Side-chain recognition between a minibinder and a helix-turn-helix regulator

The target is a helix-turn-helix transcriptional regulator from Steroidobacteraceae, possibly one domain of a larger protein. Its sequence is: MSTIRAESKRYFAALGAHICQLRKARGMTQAELSRAIGVSQQAVFAYELGERRVSVLILARVAKVFAMPVEQLIGMARPVHDRKRRVSHRAIRHAERLMALSKTQQRFVVRILDLLEDRSAAGK

The site on the target centers on a hydrophobic stretch, Val56, Leu57 and Ile58, which opens a helix just after Ser55. Around it lie Tyr47 and the positively charged Arg5, Arg52, Arg53 and Arg61.

The starting design is a helical minibinder of 67 residues: HGLSLEEFRELWKAEVEIYRAAGDKELLKEDLEYHKKDLKAAFPDDPEMKELVNEEIDAYEKLLEEM

A model of the two together, with the target as the first chain:
Amino acid sequence: MSTIRAESKRYFAALGAHICQLRKARGMTQAELSRAIGVSQQAVFAYELGERRVSVLILARVAKVFAMPVEQLIGMARPVHDRKRRVSHRAIRHAERLMALSKTQQRFVVRILDLLEDRSAAGK
Amino acid sequence: HGLSLEEFRELWKAEVEIYRAAGDKELLKEDLEYHKKDLKAAFPDDPEMKELVNEEIDAYEKLLEEM
Repeated sequence: MSTIRAESKRYFAALGAHICQLRKARGMTQAELSRAIGVSQQAVFAYELGERRVSVLILARVAKVFAMPVEQLIGMARPVHDRKRRVSHRAIRHAERLMALSKTQQRFVVRILDLLEDRSAAGK
Repeated sequence: HGLSLEEFRELWKAEVEIYRAAGDKELLKEDLEYHKKDLKAAFPDDPEMKELVNEEIDAYEKLLEEM
């Protein structure tokens, strides 16, 4: 199993836990959230456990349901013991593509790329 | 308020590039099956969003073939 797979699993487990927390804070069941974002209840269950990685289009719908910017939802997925955020070499190589995105989209993409590169920061 | 169609398109393009950078074909295969199911379920009757979803799925399938 690649190191990227392990890093992705940690990120989406943290994201799922935050979705669950936000859903419960709003008094919603998993069934209610699934209807609001248009997926099965099984999908919401799997997202909240991090067993199924939520796509960015679905995540944007979750953010809309929670009445928050998508970048705020993304930022809440930081691991509890997360180190200082840093820009990776891979994020730098994608910078030209990022210039066409809104600031919200740029923060989202950089956040995910940072997760994928976080293992190299740990090796320092 | 919400994201425009173009902003949604740029988000999923960035997501596809994350999978390209990861270079893990099995991870993409695993995720793509759920993405197809969930995205198609989420946007069944919105023709603009259906087109967007179909574009994303096609991009993932092309990436999978390249890997």

Its first two helices supply most of the interface. Each step applies one or two script-chosen substitutions to the incumbent, the best design so far. Structures and outcomes alike are computed predictions, with nothing measured in a laboratory.

The first step changes binder glutamate 15 to isoleucine, and the design ranks worse. Glu15, in the first helix, rests against target Ser55 and Val56 and hydrogen-bonds to the Val56 backbone. Isoleucine cannot form that bond and only grazes Val56. The binder shifts, picking up some packing elsewhere but losing the salt bridge from its Glu30 to target Arg5.

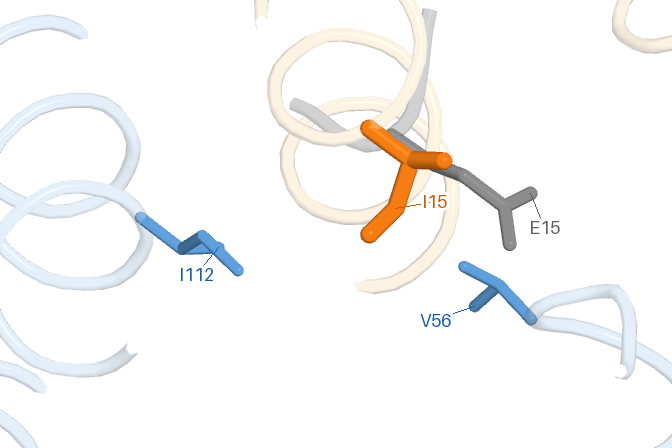
Glutamate 15 to isoleucine near target Val56 and Ile112, with the old binder laid onto the new pose, the old side chain gray, the new one orange and target residues blue. Only one of the repeated predictions is pictured each time, with dashes for its possible hydrogen bonds; the text goes by what most predictions agree on, which may be fewer bonds.

Changing aspartate 38 to phenylalanine, in the binder's second helix, is predicted to be strongly deleterious. Asp38 forms a hydrogen bond with target Tyr47 and a salt bridge with target Arg52. A phenyl ring can supply neither, which may be why the variant has no reliably predicted binding position.

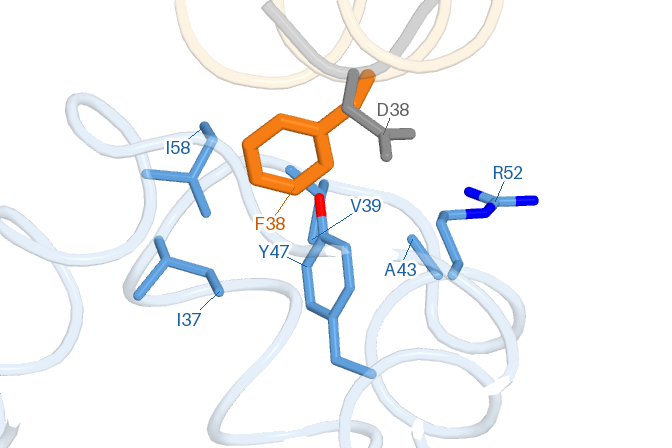
Aspartate 38 to phenylalanine, overlaid on the earlier pose, among target residues including Tyr47, Arg52 and Ile58.

The next step pairs isoleucine 18 to valine with glutamate 56 to methionine, and it comes out ahead in the prediction. Binder position 18, in the first helix, gives up a marginal contact with target Ile112. In the third helix, Met56 settles against target Leu57, which the glutamate scarcely reached. Binder Glu15 also gains a hydrogen bond to target Ser55, and binder Glu30 a salt bridge to target Arg53. A nonpolar neighbor plausibly suits Leu57, but neither substitution is tested alone. Both are carried forward.

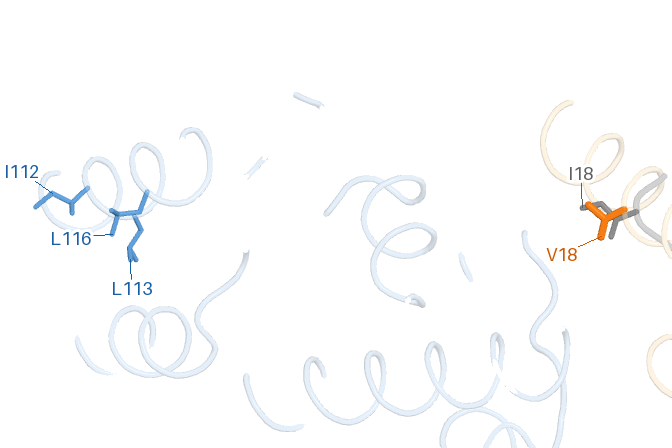
Isoleucine 18 to valine, with target Ile112, Leu113 and Leu116.

Shortening binder leucine 11 to valine ranks far worse. Leu11, in the first helix, lies against target Val56. Valine keeps that partner and adds target Gln105 and Phe108, so lost contacts do not explain the result. Its branching close to the backbone may fit this helical position poorly.

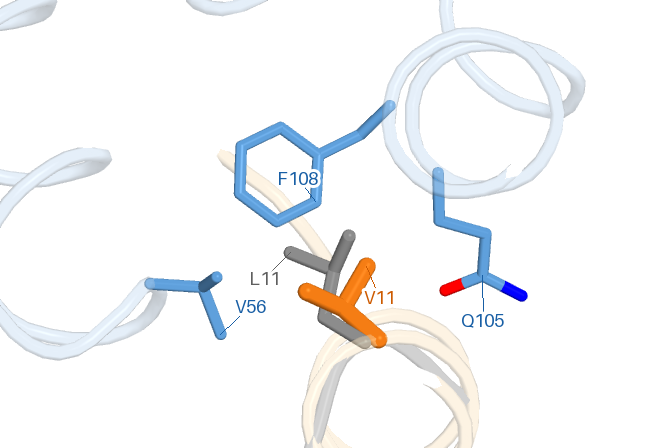
Leucine 11 to valine beside target Val56, Gln105 and Phe108, with the old binder laid onto the new pose.

The substitution of alanine 41 to tyrosine is computed to be highly unfavorable. Ala41, late in the binder's second helix, just brushes target Gly38, and with tyrosine there the binder cannot be placed with confidence. There may be too little room for a ring beside this target loop.

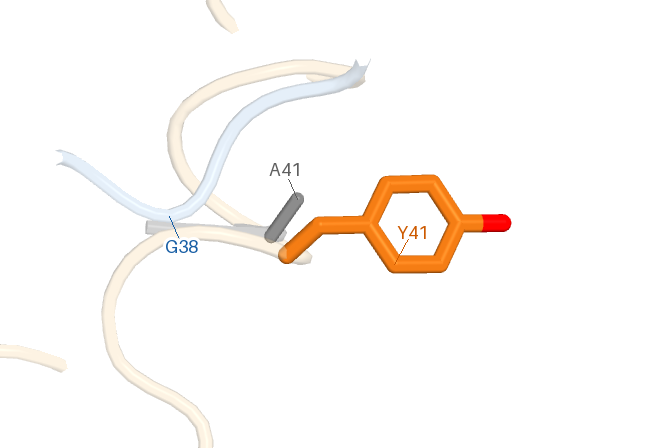
Alanine 41 to tyrosine, overlaid on the earlier pose, with target Gly38.

Combining leucine 27 to phenylalanine with alanine 41 to threonine comes out far behind in the prediction. Binder Leu27, in the second helix, nestles against target Arg5 and Arg53, while binder Ala41 borders target Gly38. Both substitutions add bulk, but the variant has no dependable pose and the loss cannot be assigned to either one.

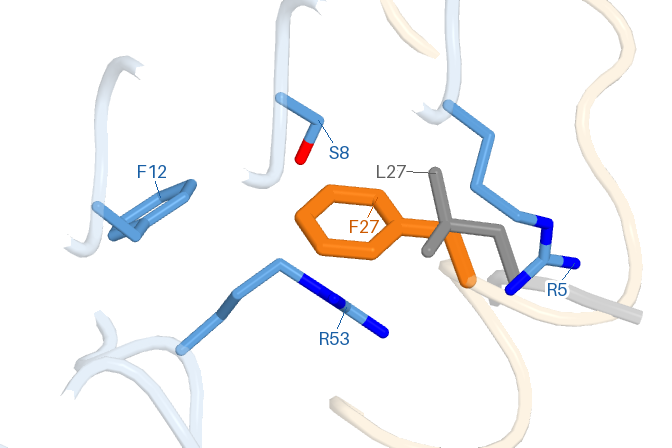
Leucine 27 to phenylalanine, overlaid on the earlier pose, with target Arg5, Ser8, Phe12 and Arg53.

Changing binder glutamate 15 to arginine ranks far worse. In the incumbent, the glutamate hydrogen-bonds to target Ser55 and the Val56 backbone; with arginine, no trustworthy arrangement emerges. Exposed backbone NH groups at the start of a helix generally favor an acceptor, so a long, positively charged donor is probably a mismatch.

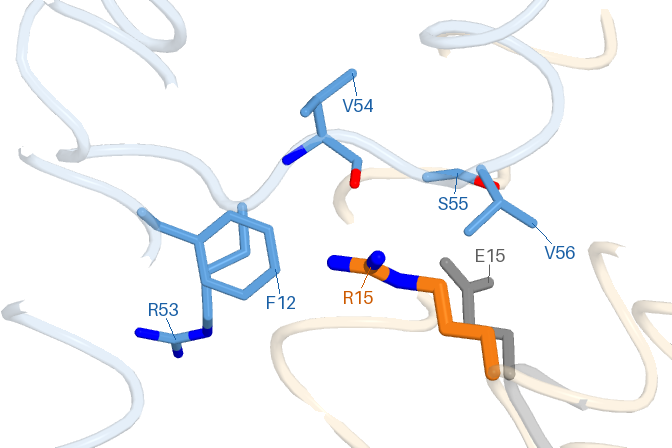
Glutamate 15 to arginine, overlaid on the earlier pose, near target Arg53, Ser55 and Val56.

The change of phenylalanine 8 to glutamine, in the binder's first helix, is predicted to be beneficial. Both side chains lie against target Leu57, so that contact does not require an aromatic ring. Binder Glu15 loses its hydrogen bond to target Ser55, and the contacts offer no clear reason for the gain. Gln8 joins the incumbent.

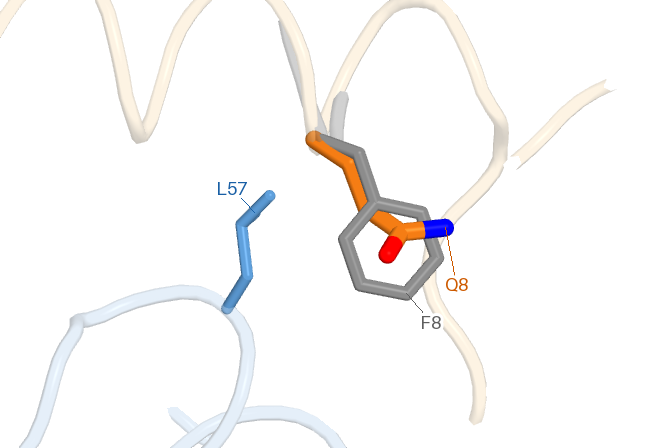
Phenylalanine 8 to glutamine beside target Leu57, with the old binder laid onto the new pose.

Taking leucine 3 to tyrosine is predicted to be roughly neutral. Leu3, in the binder's opening loop, only skims target Ala60 and Val70. Tyrosine presses against both and hydrogen-bonds to the Val70 backbone. These additions bring no clear advantage, perhaps because they lie at the rim of the interface, and the incumbent keeps leucine.

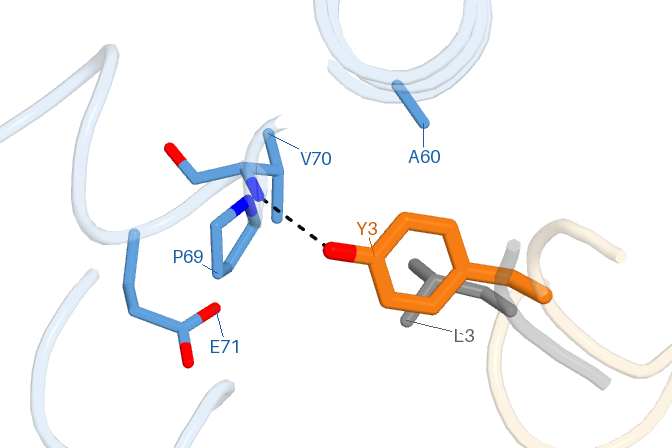
Leucine 3 to tyrosine, with target Ala60, Pro69, Val70 and Glu71.

Two substitutions in the binder's second helix, glutamate 30 to aspartate and tyrosine 34 to tryptophan, together rank worse. Glu30 forms salt bridges with target Arg5 and Arg53, whereas the shorter aspartate hardly reaches Arg5. Tryptophan preserves the tyrosine's contact with target Arg52. The lost ion pairs are a likely cause, although the larger ring may also contribute.

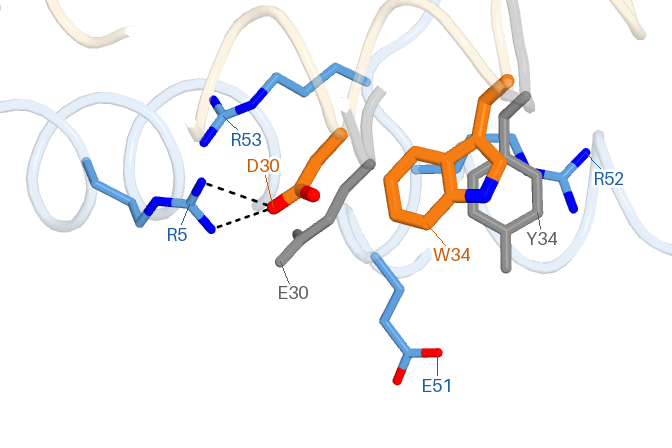
Glutamate 30 to aspartate and tyrosine 34 to tryptophan, with target Arg5, Glu51, Arg52 and Arg53.

Changing binder glutamate 15 to methionine is computed to be strongly unfavorable. Methionine is similar in length and still lies against target Val56, and binder Ala42 gains packing with target Gly38. The hydrogen bond to the Val56 backbone disappears, however, which suggests that filling the space is no substitute for the carboxylate.

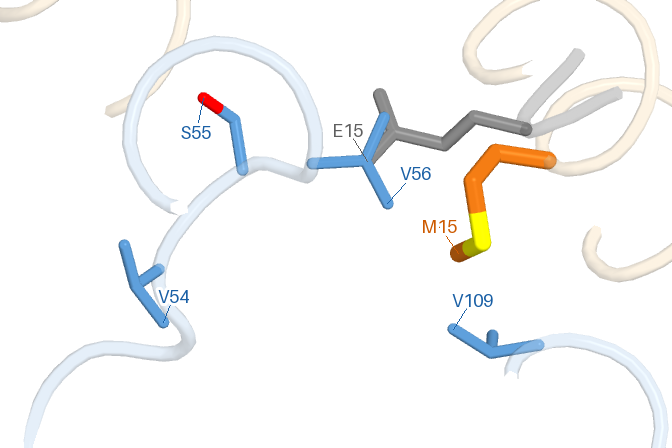
Glutamate 15 to methionine, with target Val54, Ser55, Val56 and Val109.

The substitution of proline 44 to alanine, in the loop after the binder's second helix, ranks better. Neither residue makes a lasting contact with the target. Yet the neighboring binder Phe43 regains its packing against target Leu57, and binder Glu15 again touches and hydrogen-bonds to target Ser55. Releasing proline's backbone constraint may let the binder seat itself more closely. Ala44 is carried forward.

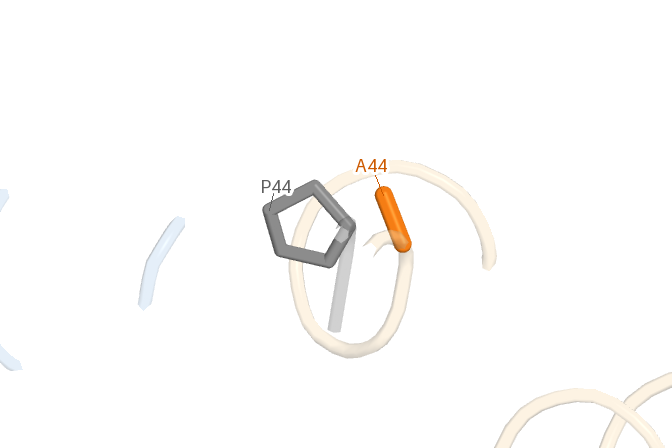
Proline 44 to alanine, with no target residue near enough to be drawn.

A step joining alanine 22 to leucine with aspartate 31 to glycine comes out behind in the prediction. In the binder's first helix, Leu22 turns a faint contact with target Ile4 into packing against Ile4, Leu113 and Leu116. In the second, Gly31 gives up the aspartate's packing and salt bridge with target Arg53. Binder Leu27 and His35 gain contacts, but binder Glu15 loses its bond to target Ser55, and binder Phe43 leaves target Leu57. The missing ion pair and glycine's weak helix preference may outweigh the new packing, though the substitutions are not separated.

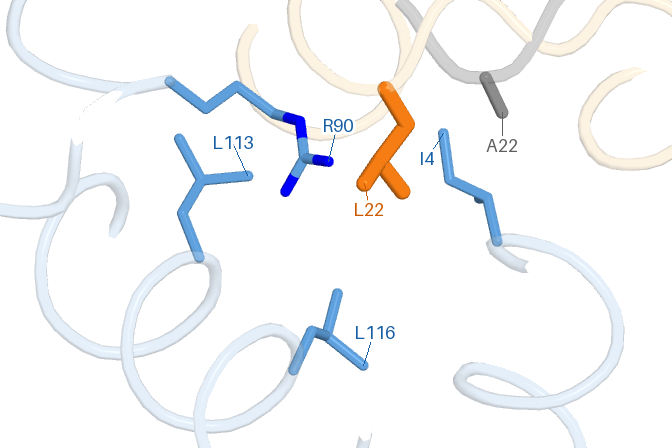
Alanine 22 to leucine, with target Ile4, Arg90, Leu113 and Leu116.

Pairing leucine 3 to tyrosine with leucine 39 to phenylalanine is computed to be unfavorable. Binder Tyr3 repeats its contacts with target Ala60 and Val70. Phe39, in the binder's second helix, keeps the leucine's contacts with target Leu57 and Ile58 and adds Ser55, while binder His1 parts from target Pro69. Since Tyr3 alone was about neutral in an earlier incumbent, crowding by the ring at position 39 is the likelier cause.

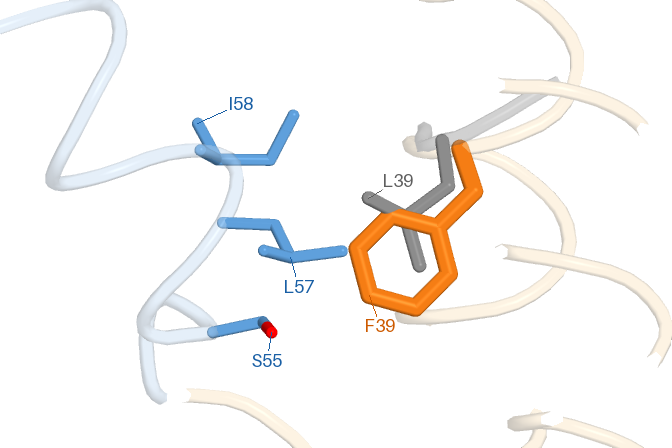
Leucine 39 to phenylalanine, with target Ser55, Leu57 and Ile58.

Changing alanine 21 to lysine, in the binder's first helix, ranks about the same. Neither side chain engages the target steadily, so the added charge appears to find no partner. The incumbent is unchanged.

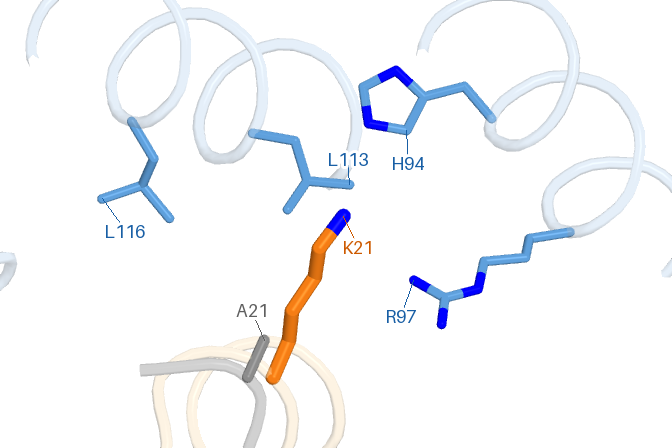
Alanine 21 to lysine, with target His94, Arg97, Leu113 and Leu116.

The substitution of binder glutamate 15 to phenylalanine is predicted to be severely deleterious. The ring meets target Phe108 and Val109, in place of the glutamate's packing and hydrogen bonds at target Ser55 and Val56. Binder Trp12 and Phe43 both lose contact with target Leu57, suggesting that the disturbance spreads across the interface. Glutamate stays.

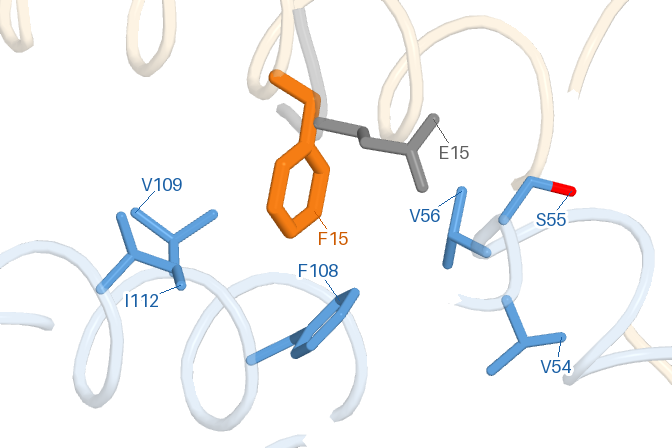
Glutamate 15 to phenylalanine, among target residues including Ser55, Val56, Phe108 and Val109.

The best design overall carries phenylalanine 8 to glutamine, isoleucine 18 to valine, proline 44 to alanine and glutamate 56 to methionine. It ranks far better than the start and has a confidently predicted interface, in which binder Val18 now rests against target Ile112. Its sequence is: HGLSLEEQRELWKAEVEVYRAAGDKELLKEDLEYHKKDLKAAFADDPEMKELVNEMIDAYEKLLEEM

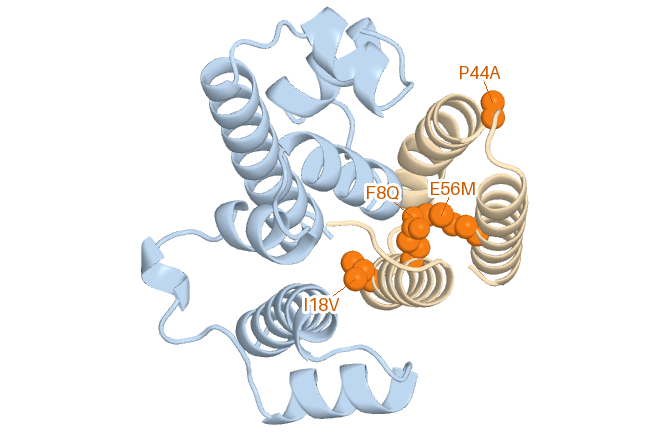
The whole final complex, with the target pale blue, the binder pale orange and the side chains that differ from the start as orange spheres.

Against this target, the predictions most clearly favor glutamate at binder position 15, hydrogen-bonded to the backbone of target Val56; isoleucine, methionine, phenylalanine and arginine all rank behind it. They also favor acidic side chains that reach the target's arginines, above all binder Asp38 at target Arg52 and Tyr47. Binder Glu30 and Asp31 pair with target Arg5 and Arg53 and appear worth keeping, though that evidence comes from double substitutions.

At the hydrophobic center, the favored binder sets Leu11 against target Val56 and surrounds target Leu57 with Gln8, Trp12, Leu39, Phe43 and Met56, with alanine preferred to proline at loop position 44. The predictions discourage valine at binder position 11 and a bulky residue at 41 and, less certainly, phenylalanine at 27 or 39. Extra contacts at the rim earn little, and no variant that trades a carboxylate's hydrogen bond or salt bridge for hydrophobic packing comes out ahead.